# Design review: a minibinder for a Gemmobacter Hpt domain-containing protein

The target is an Hpt domain-containing protein from Gemmobacter.

Target sequence: MQPRTMPDSKGDTETCLLGDGGTLRDILMLAGPDIAPRLLAQITADLTQTANQLRPALAQRDWPLIRAQTHVLISVAGTIGAMGLHAEACRLNTAAHLRDEAQTAALAPALMDDLSRLIALIDALGTAP

Starting binder: SSERAKRLLKFLFENGADAYALKKIINILSPRVTREVVNELEEEFGDRSPDYKELFEELKKRY

Here is the predicted structure of the unmutated complex.
């Protein structure tokens, strides 16, 4: 009940969204300076596209589109270690398969907020040298 | 470099990265991914899951 009363540490927010951050950091380190920006750009693009598609799909109860976009989130979030968002995406994907309007409405606000925060976090990493 | 791309892909496979995400990352790495890299990765990871086996079948058609 009290995620917003956590200490005002950026590290606590990153832990919620990216775990210890080590998975993404290791990916970027292994990719190196000429590939890492392209990976970050692709991650940002995928997450941004998903947010842009998912928001109206939820409002319109477009179950196939909700399933497709949550599948993208499951894949991307799992790969970069964003395991909170990954879990939320799995739950929303399941609700969309069941066409469960109540559960979808219950899950969507937290997922969309976490997705927006993750996009901002990833974007900030891409602008740091 | 082909060696750096191989090390990145090994890391992703070892951590159980989703085949969908692996395919996207391989596309980004593509000029650096060789048949030798694909064969080596398949030998190590190809039997770890049905999804990985299917991924390598697709990659072998490409590389």
């Amino acid at each position: 009940m009290q995620p917003r009363t956590m200490p005002d540490s950026k590290g606590d927010t990153e832990t919620c969204l990216l775990g210890d951050g080590g998975t993404l950091r290791d990916i970027l380190m292994l990719a190196g300076p000429d590939i890492a920006p392209r990976l970050l750009a692709q991650i940002t693009a995928d997450l941004t596209q998903t947010a842009n598609q998912l928001r109206p799909a939820l409002a319109q109860r477009d179950w196939p589109l909700i399933r497709a976009q949550t599948h993208v989130l499951i894949s991307v979030a799992g790969t970069i270690g964003a395991m909170g968002l990954h879990a939320e995406a799995c739950r929303l994907n399941t609700a969309a398969h069941l066409r469960d309007e109540a559960q979808t409405a219950a899950l969507a606000p937290a997922l969309m907020d976490d997705l927006s925060r993750l996009i901002a976090l990833i974007d900030a990493l891409g602008t740091a040298p | 470099s082909s060696e750096r791309a191989k090390r990145l892909l090994k890391f992703l496979f070892e951590n159980g990265a989703d085949a969908y995400a692996l395919k996207k990352i391989i596309n980004i790495l593509s000029p650096r991914v060789t048949r030798e890299v694909v064969n080596e990765l398949e030998e190590e990871f190809g039997d770890r899951s049905p999804d990985y086996k299917e991924l390598f079948e697709e990659l072998k058609k490409r590389y």

All structures and binding effects described here are computed predictions, not measurements.

## R4M

Binder R4, on helix 1, hydrogen-bonds to the backbone of target M29 and L30 and rests against L30, A31 and G32. If R4M is engineered into this binder, the target is predicted to find it a looser partner.

The binder docks differently, with its M4 against target S75, V76 and T79. A methionine side chain cannot donate hydrogen bonds, which suggests that those from arginine help set the orientation. The starting design remains the running best.

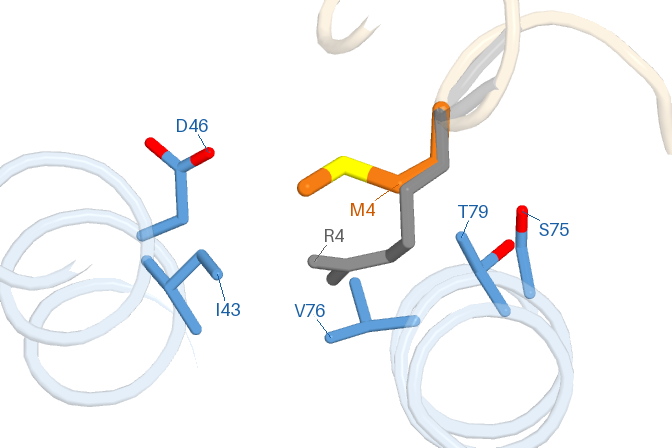
R4M near target S75, V76 and T79, with the old binder laid onto the new pose, the old side chain gray, the new one orange and target residues blue. In every panel, a dashed line is a polar contact in that particular model; some don't hold up in repeat predictions, and the text doesn't count them.

## R4K/L8I/R32E

Besides R4, this mutant changes binder L8, which touches target I27, L30 and A31, and binder R32, which pairs with target D34, touches I35 and lies near the like-charged R38. For this variant, the predicted strength of binding shrinks.

Binder K4 forms a salt bridge with target D34 and touches I35, while binder E32 pairs with target R38. However, the backbone hydrogen bonds from position 4 are gone, and binder I8 misses target I27. The new charge pairs apparently do not repay the losses, though no mutation can be blamed individually.

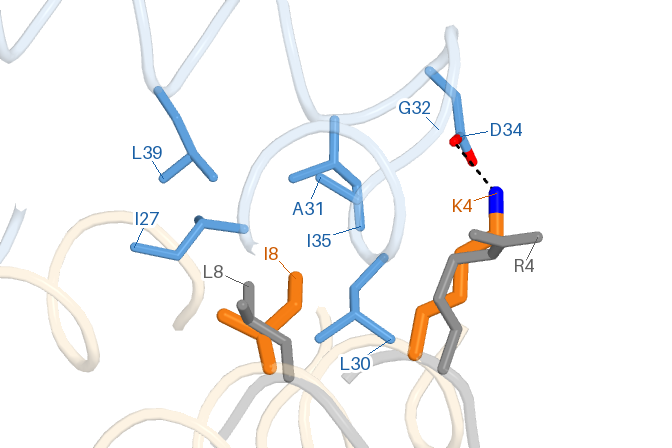
R4K and L8I beside target I27, L30, A31, D34 and I35.

## D18S/Y20A

Binder D18, in the loop before helix 2, hydrogen-bonds to target S75, and binder Y20 leans on the same serine. The D18S/Y20A variant may well bind far less tightly than the running best, according to the prediction.

No reliable docking geometry emerges. Alanine removes most of the surface that position 20 offers the target, a plausible cost, but this mutant cannot separate that from the loop change.

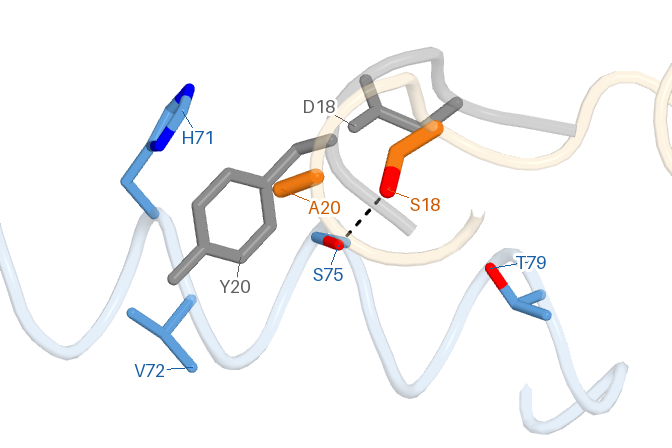
D18S and Y20A beside target H71, V72, S75 and T79.

## L12I/Y20I

Binder L12, on helix 1, touches target I27, while binder Y20, on helix 2, touches target S75. If the binder takes on L12I/Y20I, its engagement with the target is expected to be severely impaired.

The complex is too uncertain to assign contacts. Isoleucine branches next to the backbone, so it may fit either helical site poorly despite being hydrophobic.

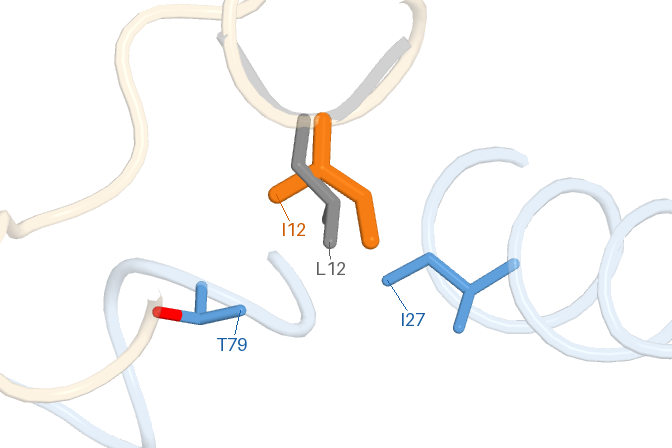
L12I near target I27 and T79, with the mutant laid onto the earlier design's pose.

## R4L/F11Y/I28V

Binder R4 holds the target backbone at M29 and L30, binder F11 covers target D26, I27 and L30, and binder I28 lies against target R38, L39 and Q42. With R4L/F11Y/I28V built in, the target is predicted to find the binder a much looser partner.

The binder cannot be placed with confidence. Leucine gives up arginine's hydrogen bonding, tyrosine adds a hydroxyl and valine shortens a packing side chain, and any of these could contribute.

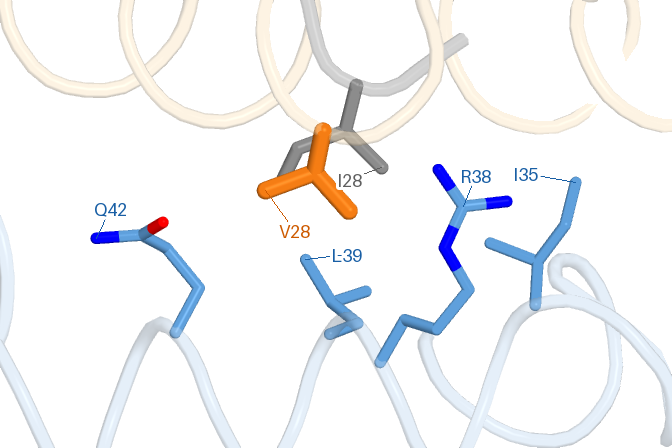
I28V beside target I35, R38, L39 and Q42.

## Y20E/K24F/L29M

Along binder helix 2, Y20 touches target S75, K24 forms a salt bridge with target D46, and L29 touches target I35. For the Y20E/K24F/L29M variant, computed binding strength drops sharply.

There is no dependable complex to inspect. Phenylalanine cannot keep the salt bridge, and glutamate puts a charge where a ring packed. Both are reasonable suspects, but neither is tested alone here.

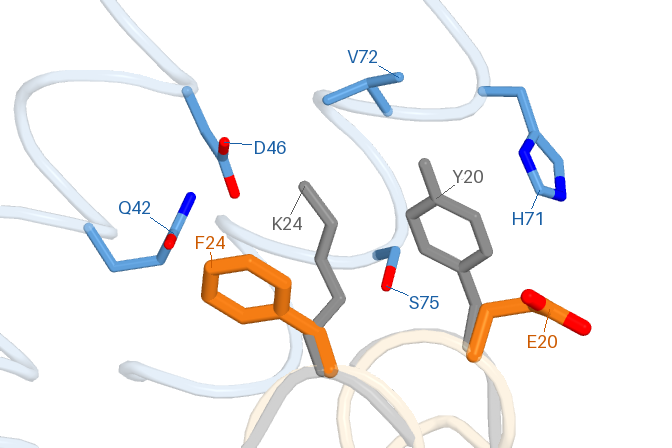
K24F and Y20E near target Q42, D46, V72 and S75, with the mutant laid onto the earlier design's pose.

## K23R/K61R

Binder K23, on helix 2, and K61, on helix 4, make no lasting contact with the target. As modelled, the K23R/K61R variant may well bind more tightly than the running best.

Neither arginine settles against the target, so the contacts do not explain the gain. Both mutations are carried forward in the new running best.

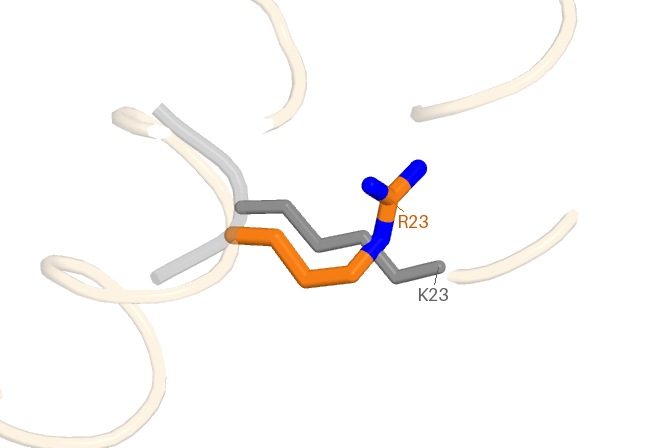
K23R, with no target residue close enough to be drawn.

## I25Q

Binder I25, on helix 2, sits against target L39. If the binder takes on I25Q, its predicted engagement with the target is greatly impaired.

This single mutation leaves no well-defined binding mode. A polar amide facing a leucine would give up water without gaining a hydrogen-bond partner, so the hydrophobic contact probably matters a great deal.

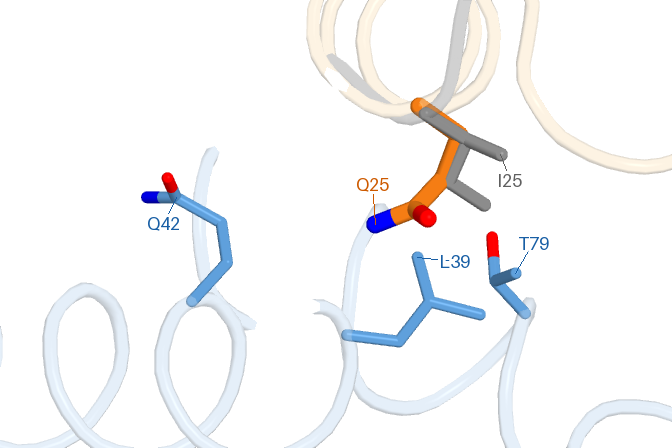
I25Q near target L39, Q42 and T79, with the mutant laid onto the earlier design's pose.

## E43R

Binder E43 lies on helix 3 and has no consistent partner on the target. If E43R is introduced, the target is expected to find the binder an essentially unchanged partner.

The arginine finds no steady contact either, which probably explains why the charge reversal matters so little. The running best keeps E43.

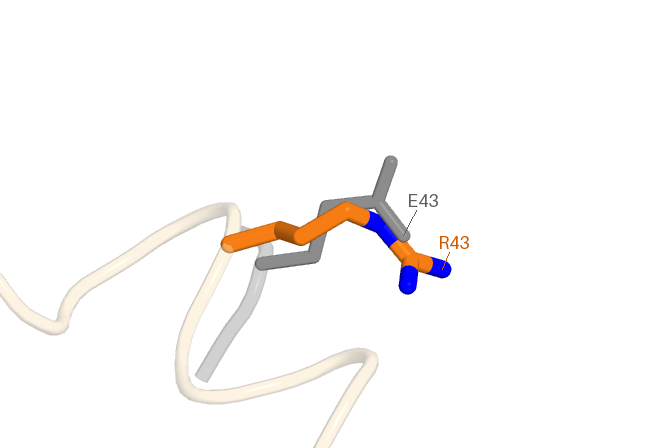
E43R, with no target residue near enough to appear.

## L8F/I28D

Binder L8 nestles against target I27, L30 and A31, and binder I28 against target R38, L39 and Q42. For the L8F/I28D variant, modelled binding strength falls steeply.

No trustworthy pose results. Aspartate could in principle pair with target R38, but it is a poor neighbour for L39, while phenylalanine may crowd the site at binder position 8. The two effects cannot be separated.

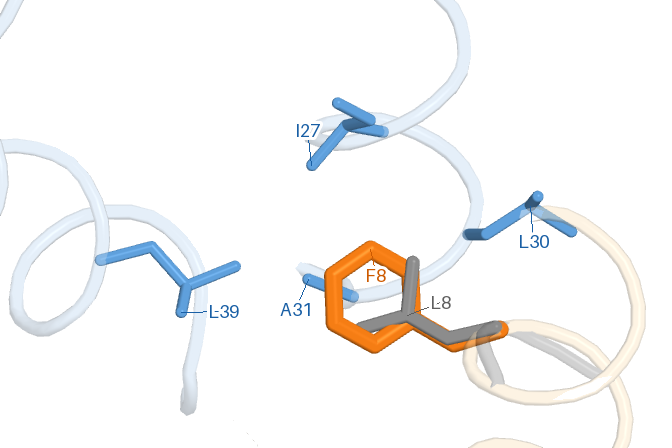
L8F near target I27, L30, A31 and L39, with the mutant laid onto the earlier design's pose.

## A21M

Binder A21, on helix 2, touches target T79 and makes a backbone hydrogen bond to S75. Taken alone, A21M is predicted to bind the target more tightly than the running best.

Binder M21 spreads across target S75, V76 and T79, although the backbone hydrogen bond is no longer seen. The long, flexible side chain likely covers nonpolar surface that alanine cannot reach. A21M joins the running best.

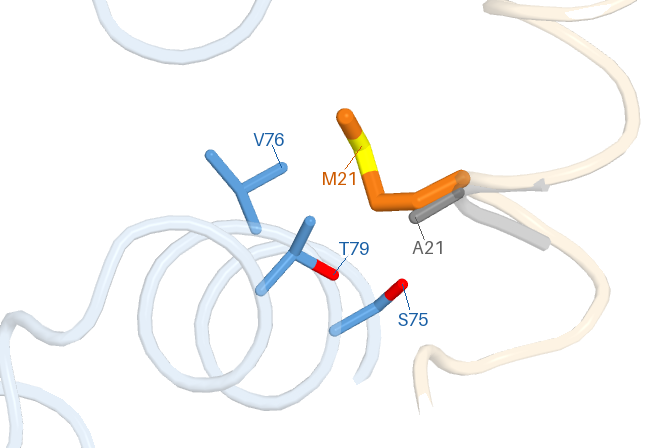
A21M beside target S75, V76 and T79.

## L8F/I28M

In the running best, binder L8 touches target I27, L30 and A31, and binder I28 now touches target I35 as well as R38, L39 and Q42. If the binder takes on L8F/I28M, its engagement is expected to be badly impaired.

Binder F8 keeps leucine's partners and adds target L39. Binder M28 loses target I35 but gains a backbone hydrogen bond to R38, and binder Y20 gains a hydrogen bond to target D46. Meanwhile, binder R4 stops packing against target L30, and binder F11 loses target D26 and I27. The larger ring may push helix 1 out of place, though I28M could share the responsibility. New contacts need not compensate for disturbing established ones.

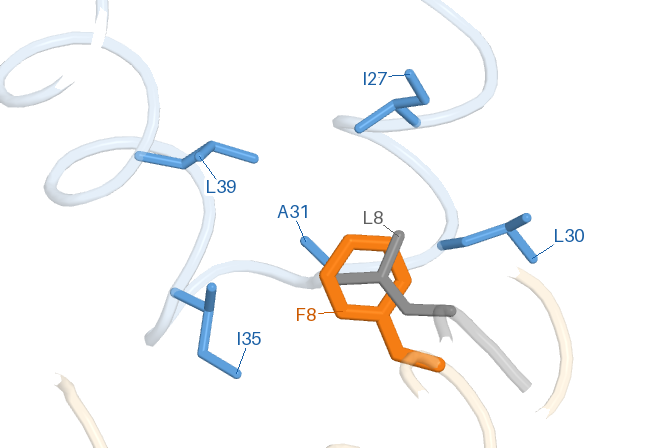
L8F beside target I27, L30, A31, I35 and L39.

## F11Y/L12F

Binder F11 lies over target D26, I27 and L30, and its neighbour L12 also touches target I27. With F11Y/L12F engineered in, the target is predicted to find the binder a far looser partner.

Binder Y11 loses target D26, while binder F12 keeps target I27 and reaches T79. Elsewhere, binder I28 gains a backbone hydrogen bond to target R38 and binder R32 regains its salt bridge with target D34, but binder Y20 leaves target S75. Extra bulk around target I27 may shift how both binder helices sit.

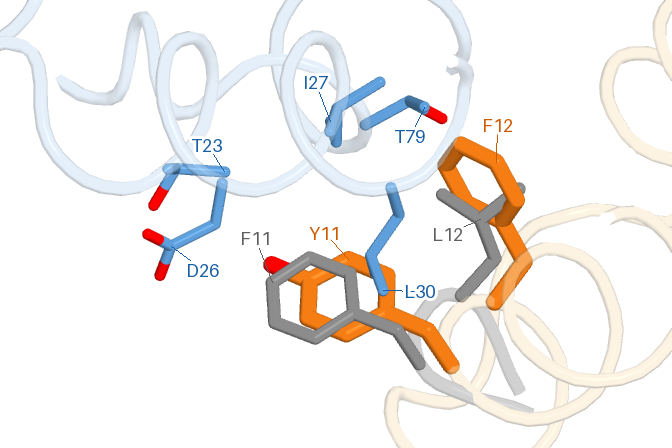
F11Y and L12F beside target D26, I27, L30 and T79.

## L8M/F11Y

Binder L8 and F11 share target I27 and L30, with the leucine also touching A31 and the ring D26. For the L8M/F11Y variant, the predicted strength of binding declines.

Binder Y11 keeps the ring's contacts and hydrogen-bonds to target D26, and binder M21 gains a backbone hydrogen bond to target S75. Binder M8, however, loses target I27, as isoleucine does at this position. That packing may be worth more than the added hydrogen bonds, although neither mutation is tested alone.

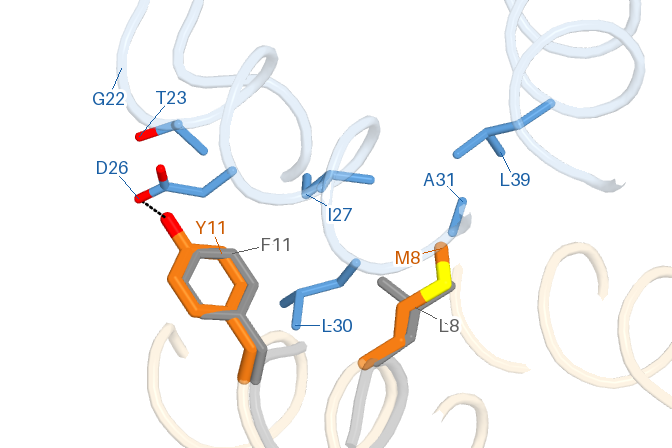
F11Y and L8M beside target D26, I27, L30 and A31.

## A17T/D18S/Y20M

In the binder's loop, A17 only grazes target T79, and D18 touches and hydrogen-bonds to target S75. Binder Y20 now rests on target V72 and S75. By prediction, the A17T/D18S/Y20M variant may well bind more tightly than the running best.

Binder T17 packs against target T79, binder S18 keeps the hydrogen bond to target S75, and binder M20 retains both of tyrosine's partners. The loop may fit more snugly, but the credit belongs to the set, and all three mutations are carried forward. Since D18S is acceptable here, Y20A becomes the likelier problem in D18S/Y20A, although the backgrounds differ.

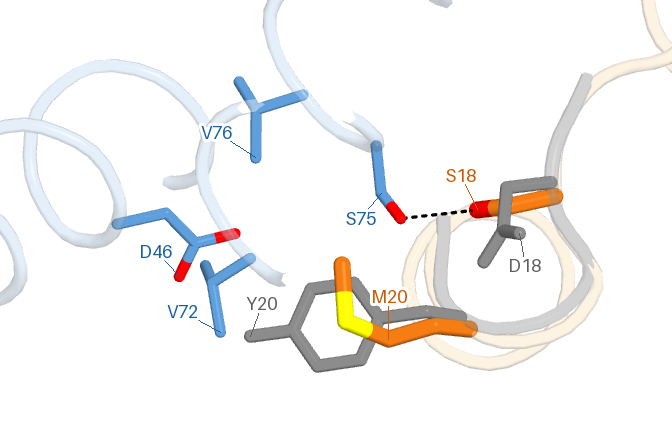
Y20M and D18S beside target D46, V72, S75 and V76.

## M20E

Binder M20 lies against target V72 and S75. If the binder takes on M20E, its engagement with the target is expected to be impaired.

Binder E20 merely brushes target H71, and the adjacent binder M21 loses target S75 and V76. A carboxylate probably prefers solvent to this partly nonpolar patch, and the disruption appears to spread to its neighbour. The running best keeps M20.

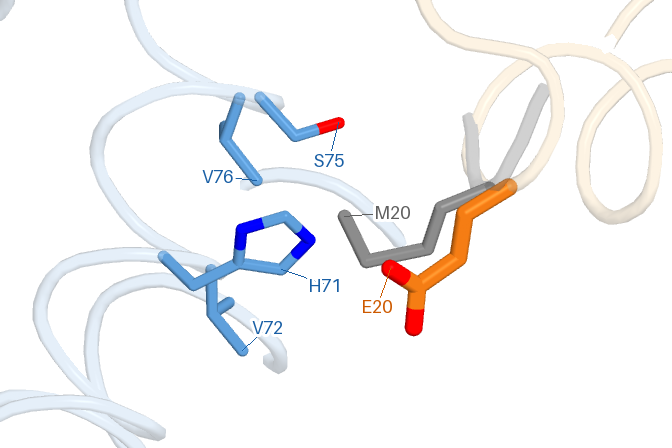
M20E beside target H71, V72, S75 and V76.

## T17L/I28Y

Binder T17 touches target T79, and binder I28 sits among target I35, R38, L39 and Q42. If T17L/I28Y is engineered in, the target is predicted to find the binder a much looser partner.

The placement is too uncertain to show new contacts. Either larger side chain could crowd its site. Valine, aspartate, methionine and tyrosine at binder position 28 all occur in mutants that fare far worse, which suggests that isoleucine's shape matters, though each comes with other mutations.

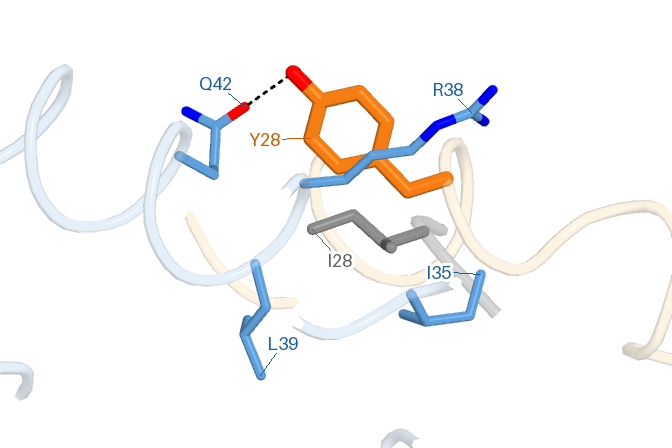
I28Y beside target I35, R38, L39 and Q42.

## The best design: A17T/D18S/Y20M/A21M/K23R/K61R

The overall best combines K23R/K61R, A21M and A17T/D18S/Y20M. It is predicted to bind far better than the starting design, with a confidently modelled interface.

Final binder: SSERAKRLLKFLFENGTSAMMLRKIINILSPRVTREVVNELEEEFGDRSPDYKELFEELKRRY

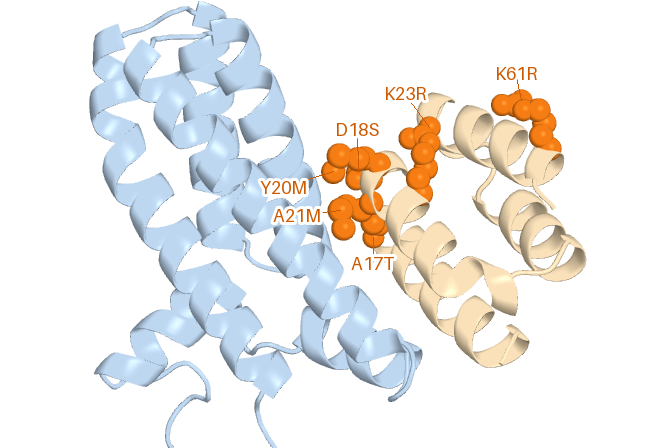
The whole final complex, with the target pale blue, the binder pale orange and the side chains that differ from the start as orange spheres.

## What this target wants from a binder

On binder helix 1, the predictions favor arginine at position 4 to hydrogen-bond to the backbone of target M29, with binder L8, F11 and L12 covering the hydrophobic surface around target I27 and L30. Every mutant that alters this set fares worse, though only R4M is tested alone.

Around target V72, S75, V76 and T79, they favor flexible nonpolar side chains at binder positions 20 and 21, with single mutations supporting methionine over glutamate and over alanine, respectively. In the binder's loop, T17 adds packing and S18 supplies a hydrogen bond.

Further along binder helix 2, they favor keeping K24 opposite target D46, and the aliphatic I25, I28 and L29 against target I35 and L39. Binder R32 ends up without its salt bridge, so that pairing appears dispensable, and the benefit of K23R/K61R remains unexplained.

The predictions argue against a polar side chain at binder position 25, a negative charge at 20, added aromatic bulk at 8 or 12, and replacing I28, with the last two warnings resting on combined mutations. They also discourage trading established hydrophobic packing for a new hydrogen bond or salt bridge.